How does a small helical protein hold on to a surface that mixes charged groups, hydroxyls and exposed hydrocarbon? Covering a greasy side chain pays, but stripping water from a polar one costs energy unless a new partner is supplied. Our target, a carboxypeptidase regulatory-like domain-containing protein from Terriglobus roseus, poses that problem.

Here is the target: MAQQVGPPTGGTSWGLGRGGVSGNEKYLPPPTMRAVQGVVQNSKGEVIKGAMVYLKNERTSKLQSVSVDETGKFRFVQVPLKDDFKLWAQAADKKSPEKVISSFDTKTEVTRDLKVE

And here is our starting binder, an 80-residue minibinder: MSMIRTMRRIVREAFRQYRTLTLGQVNEMLQKIEVKKNNIRDYMRENRLSRRERRMLRRMIRELDRLARMVRRKARRLAQ

Folding the sequences together gives this model.
């Protein structure tokens, strides 16, 4: 009888032993991480130099930040799909409304545009 | 944004995902629903809340229960 070796995630361990080899060898694992990106603009649609974008993990309270590039764009990578996040921009003394990145959203690239004022 | 308003937005996002749910997403969605119900229950246990706040959170749990039933029903339709 073929021995069963489950995947690291503790699958069924029932890689079925028939014909010498069994197991679930032909699936791609679901993604676990994603990118969160967008642009930061003022109410007139102009990019805001020096804006910072914050991403807060709502489970762990960890906070990440990036500055926007010269076109007002930002990008976070390696953002866990399983967690919920708050996302907002800050420019000078002004803060954008917060947006939620929900674990119910399954997209591996999420775009959220942020408006300061 | 308060934690309760954040939870409410997450519940709304769950209902949005339901609208585009595919058969392959069903088990994961049911698991996410259970996790969020437990997160709400943990929040209620760990915090001093007004009667209004408790009602809002209990309503969210009931909405998530209803959503789970909707997901199972939709899964049966999709499998036909």

Every structure and outcome here is computed rather than measured, with binding judged from models of the complex.

## Mutant 1

We begin with p.Ala14Leu/p.Gln17Glu in the binder's first helix, where both original residues rest on target Phe104. Grafting these on greatly loosens the predicted grip. No reliable pose emerges, and we cannot yet separate added bulk from added charge.

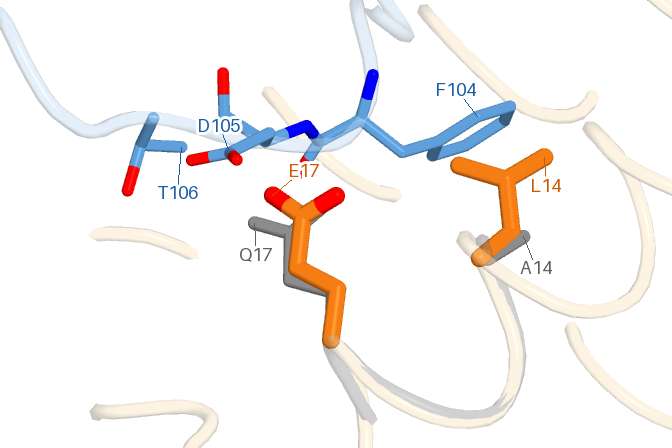
Here p.Ala14Leu/p.Gln17Glu is overlaid on the earlier pose near Phe104, Asp105 and Thr106, with old side chains gray, new ones orange and target residues blue. These views use one predicted model apiece and draw its polar contacts as dashes; the discussion ignores those that don't recur across predictions.

## Mutant 2

Next, p.Arg5Ser replaces a first-helix arginine with no steady target contact. It is predicted to strengthen binding and becomes the current lead. Serine makes no steady contact either, and although binder Glu13 now reaches target Asp105, the contacts don't explain the gain.

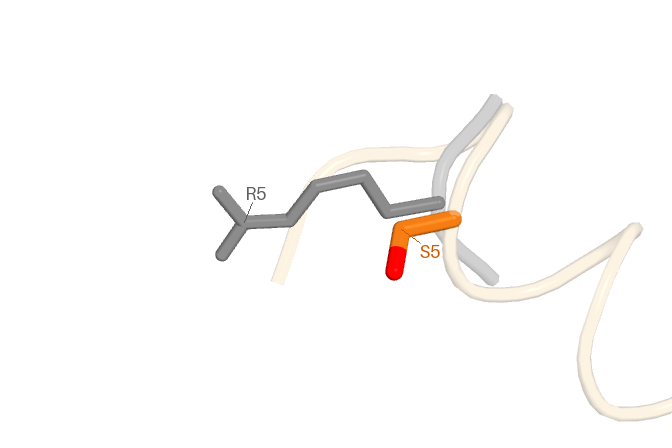
The site of p.Arg5Ser, with no target residue nearby.

## Mutant 3

Consider p.Glu13Asp/p.Lys32Arg. Glu13 lies against target Ser102, Phe104 and the like-charged Asp105. Lys32, in the second helix, touches Ser103 and Phe104 and hydrogen-bonds to the Ser103 backbone. Computed binding is far weaker, with no trustworthy pose. Either replacement could be responsible.

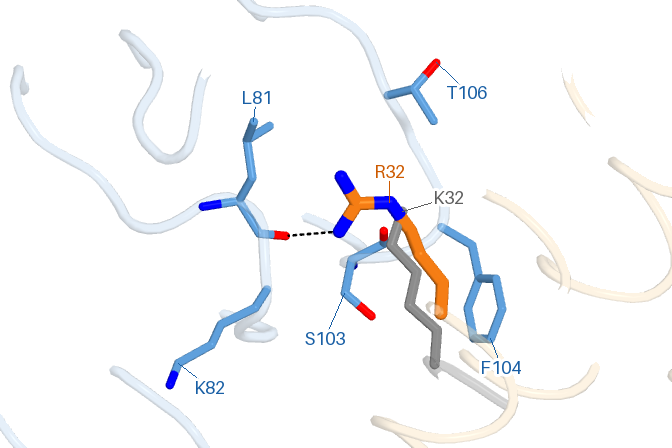
The p.Lys32Arg replacement near target Ser103, Phe104 and Thr106.

## Mutant 4

Now p.Glu13Asp alone shortens the acid beside target Ser102, Phe104 and Asp105. Predicted binding is higher, and we keep it. Asp13 hydrogen-bonds to Ser102, probably because the shorter chain positions its carboxylate better. That casts suspicion on Arg32, with its broader head group, in the previous pair.

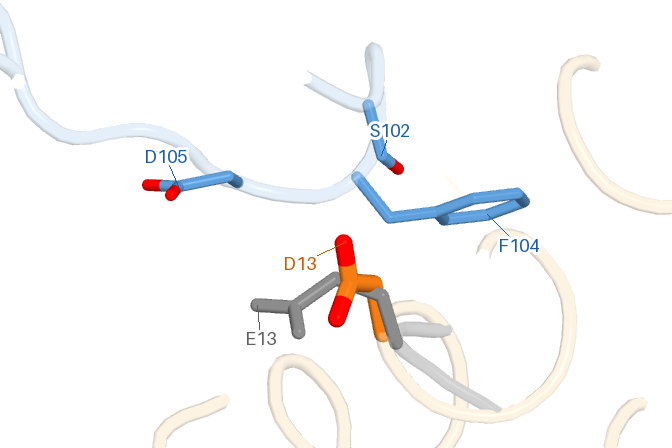
The p.Glu13Asp replacement beside target Ser102, Phe104 and Asp105.

## Mutant 5

With p.Met3Phe, we change a first-helix residue that only grazes target Glu58. The computed verdict is improved binding, so Phe3 joins the current lead. The ring has no steady target partner, leaving the benefit unexplained.

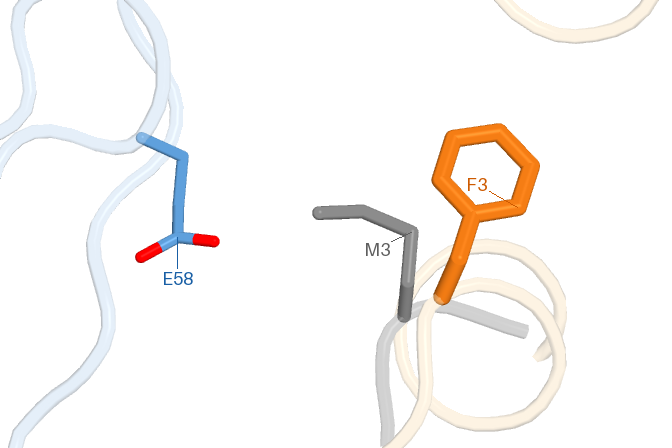
The p.Met3Phe replacement near target Glu58.

## Mutant 6

In p.Ile10Asn/p.Lys36Tyr, the first-helix isoleucine touches target Asp84, Ser102 and Phe104, while the second-helix lysine salt-bridges to Asp84 and leans on Phe104. The expectation is much weaker binding. No dependable pose remains; losing a hydrophobic contact, a charge pair or both could account for it.

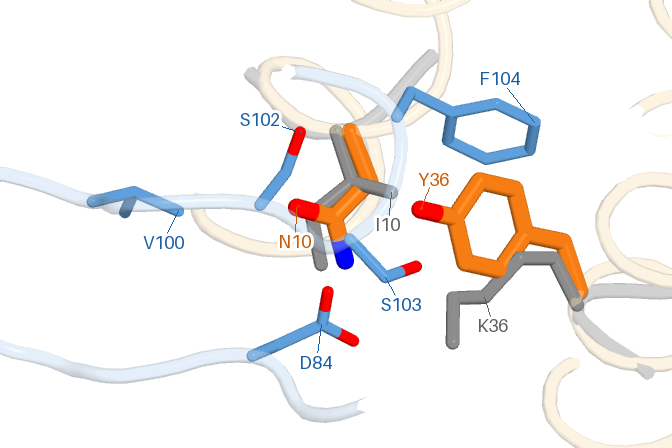
An overlay of p.Ile10Asn/p.Lys36Tyr on the earlier pose, near target Asp84, Ser102 and Phe104.

## Mutant 7

Take p.Ile10His/p.Ala14Lys, which replaces two residues touching target Phe104, with Ile10 also meeting Asp84 and Ser102. Adding this pair sharply loosens the modelled hold, and the complex has no convincing arrangement. Larger, polar groups may fit poorly against the ring, but neither is tested alone here.

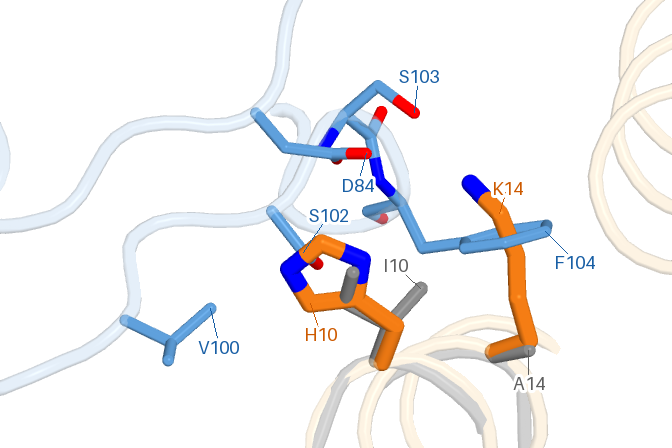
An overlay of p.Ile10His/p.Ala14Lys on the earlier pose, near target Asp84, Ser102 and Phe104.

## Mutant 8

Then comes p.Val11Ser, at a first-helix position without steady target contact. It is predicted to weaken binding greatly. Ser11 also stays clear, while target Val100 trades contact with binder Arg9 for Ile10. Perhaps valine supports the binder's own packing, and so the placement of this helix.

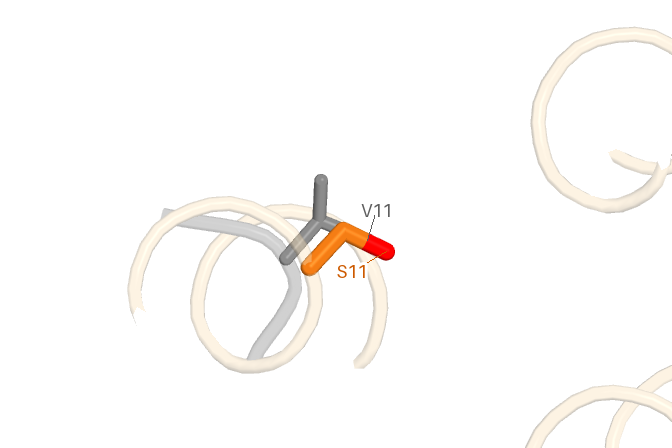
The site of p.Val11Ser, with no target residue nearby.

## Mutant 9

In p.Thr6Leu, we replace a first-helix threonine that touches and hydrogen-bonds to target Lys86. Computed binding is essentially unaltered, and the current lead stays. Leucine meets target Glu58 and Val100 instead, and binder Met1 loses its backbone bond to Lys86. New packing plausibly offsets the lost hydrogen bonds.

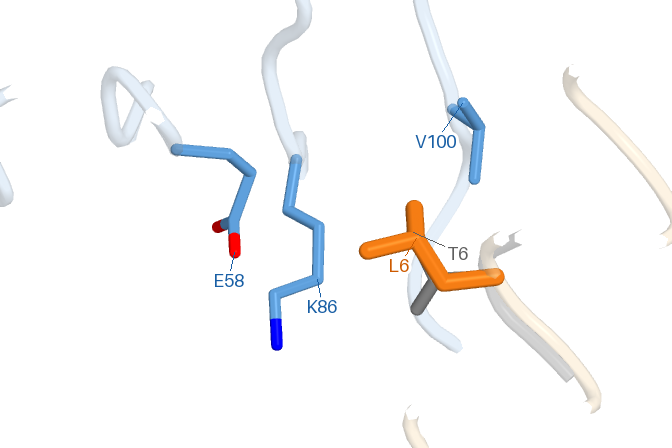
The p.Thr6Leu replacement among target Glu58, Lys86 and Val100.

## Mutant 10

The same partner of target Lys86 changes in p.Thr6Gln. Predicted binding is far lower. Glutamine touches Lys86 and Val100 without the hydrogen bond. Binder Arg9 leaves Val100, Ile10 leaves Ser102, and Asp13 loses its bond to Ser102. This long polar chain seems to disturb its neighbours without leucine's hydrophobic compensation.

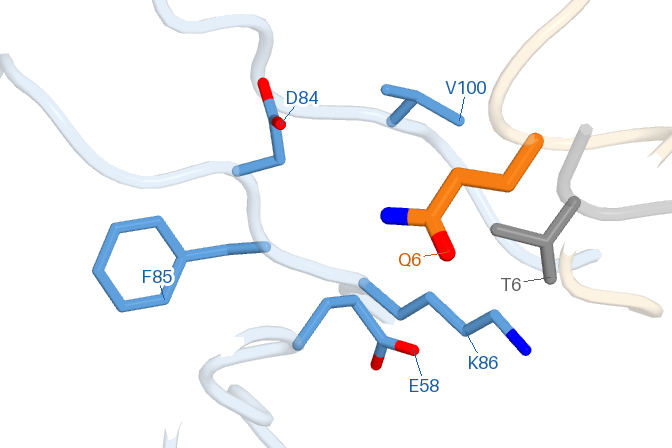
The p.Thr6Gln replacement near target Glu58, Lys86 and Val100.

## Mutant 11

Now p.Ala14Leu by itself enlarges the methyl group resting on target Phe104. The modelled verdict is greatly reduced binding, without a credible pose. Leucine is hydrophobic too, so the likely trouble is lack of room.

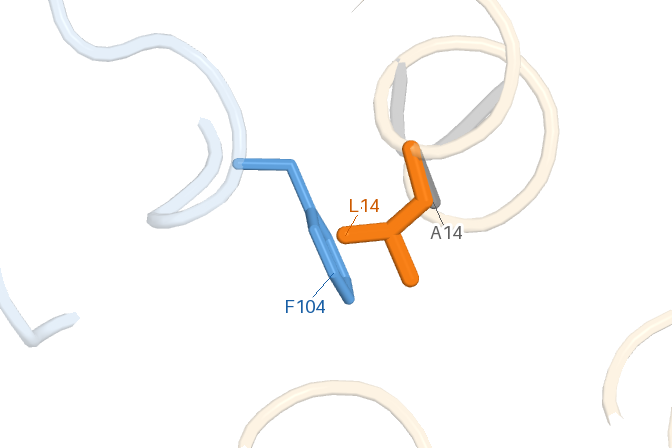
An overlay of p.Ala14Leu on the earlier pose, beside target Phe104.

## Mutant 12

With p.Ala14Lys, that same contact with target Phe104 gets a flexible, charged chain. We expect far weaker binding, and again no pose is reliable. Crowding would explain both lysine and leucine, and each could suffice to sink its earlier double mutant.

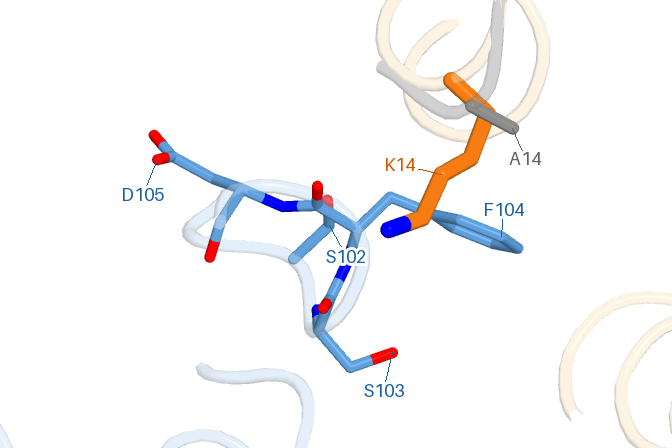
An overlay of p.Ala14Lys on the earlier pose, near target Ser102, Phe104 and Asp105.

## Mutant 13

At the binder's amino-terminal loop, p.Met1Lys replaces a residue that touches target Glu98 and Val100 and bonds through its backbone to Lys86 and Glu98. The predicted grip is about the same, so the current lead stands. Lys1 makes no steady contact, suggesting those terminal interactions are dispensable.

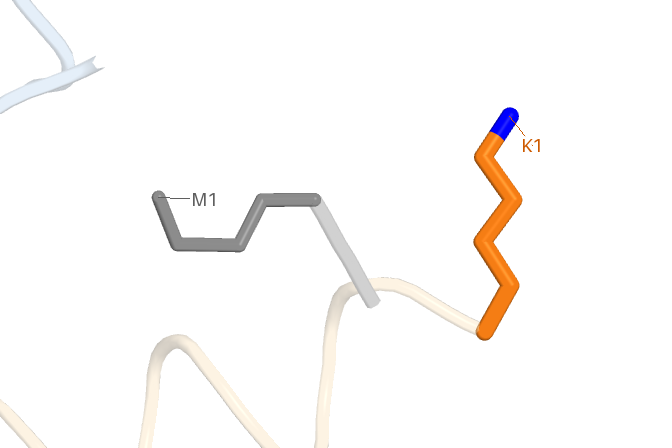
The site of p.Met1Lys, with the old binder laid onto the new pose and no target residue nearby.

## Mutant 14

We return to the alanine on target Phe104 with p.Ala14Asp. It is predicted to weaken binding. Aspartate keeps the ring contact and hydrogen-bonds to target Ser102, but the pose shifts. Binder Lys36 also bonds to Ser102 while Asp13 no longer does, and Ile10 moves from Phe104 to Val100. This shorter chain apparently fits, but only by displacing the binder.

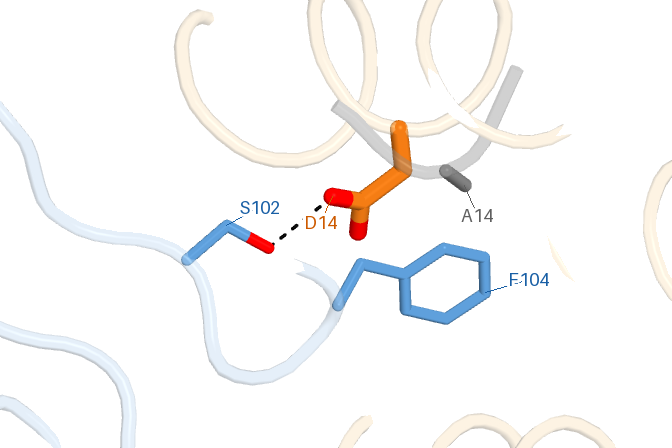
The p.Ala14Asp replacement beside target Ser102 and Phe104.

## Mutant 15

In the second helix, p.Met29Gln changes another residue lying against target Phe104. The calculation gives weaker binding. Gln29 only brushes Phe104 and Thr106, though binder Gln17 regains contact with the ring. An amide is probably poorer cover for an aromatic surface than methionine.

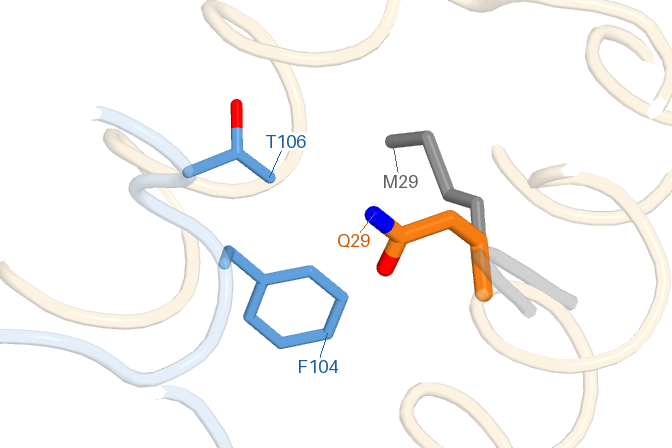
The p.Met29Gln replacement near target Phe104 and Thr106.

## Mutant 16

With p.Met1Tyr, we revisit the terminal residue contacting target Lys86, Glu98 and Val100. Predicted binding is lower. Tyr1 finds no steady partner, and binder Ile10 loses target Ser102. Lysine gave up the same terminal contacts harmlessly, so the cost may lie in that disturbance along the helix.

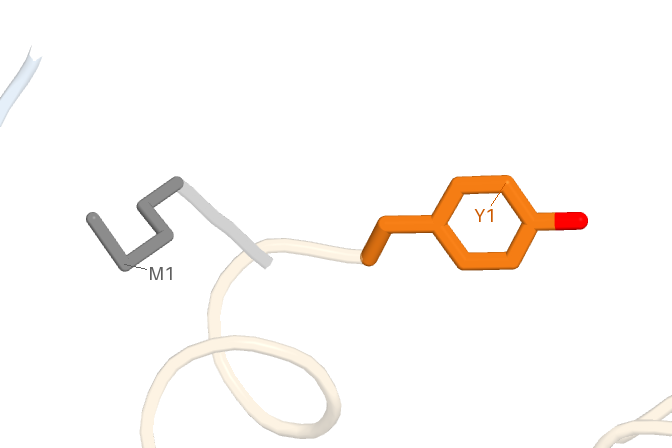
The site of p.Met1Tyr, with the old binder laid onto the new pose and no target residue nearby.

## Mutant 17

In p.Arg9Leu/p.Met29Phe, the first-helix arginine lies against target Val100 and the methionine against Phe104. The computed verdict is improved binding, and both are kept. Leu9 and Phe29 retain those partners, binder Gln17 gains Phe104 and Asp105, and Met1 leaves Val100. Leucine against valine and ring against ring are sensible matches, but we cannot divide the credit.

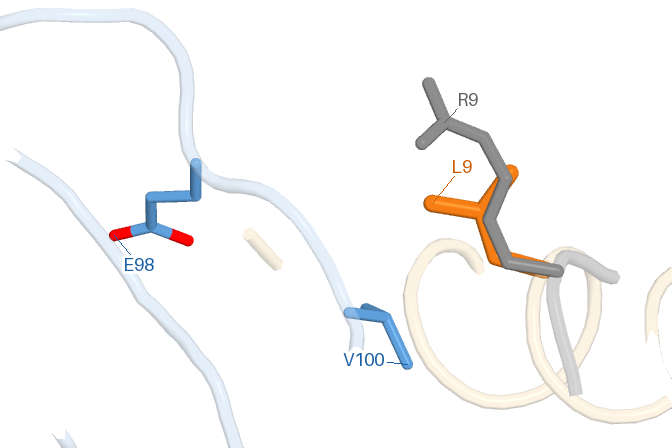
The p.Arg9Leu replacement near target Glu98 and Val100.

## What this target wants

Our best design carries p.Met3Phe/p.Arg5Ser/p.Arg9Leu/p.Glu13Asp/p.Met29Phe. It is predicted to bind far better than the start, with a confidently modelled interface.

Its sequence is: MSFISTMRLIVRDAFRQYRTLTLGQVNEFLQKIEVKKNNIRDYMRENRLSRRERRMLRRMIRELDRLARMVRRKARRLAQ

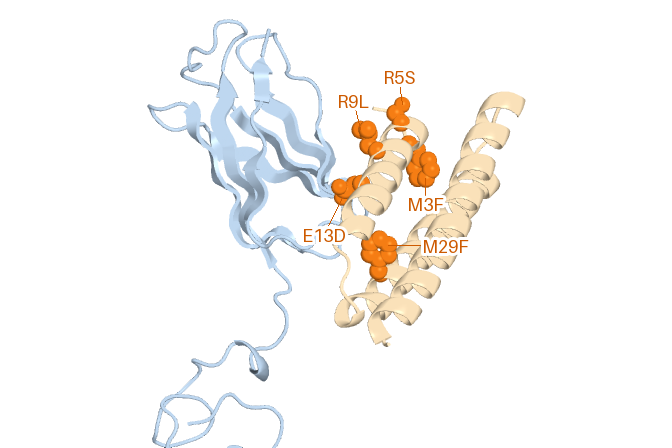
The final complex, with the target pale blue, the binder pale orange and side chains that differ from the start as orange spheres.

The predictions favor enclosing the target's loop residue Phe104 between two helices, using binder Ile10, Ala14, Gln17, Phe29, Lys32, Ile33 and Lys36. They favor a very small side chain at 14 and a hydrophobic one at 29. Hydrophobic residues also appear to suit 10 and, against target Val100, 9, though both changed only in pairs.

Around that centre, the favored design places binder Asp13 on target Ser102, despite nearby Asp105, with Lys32 on the Ser103 backbone, Lys36 on Asp84 and Thr6 on Lys86. Leucine is tolerated at 6. Phe3, Ser5 and Val11 are preferred without steady target contact.

The models argue against bulk or charge at 14, glutamine at 6 or 29, serine at 11, tyrosine at 1 and probably arginine at 32.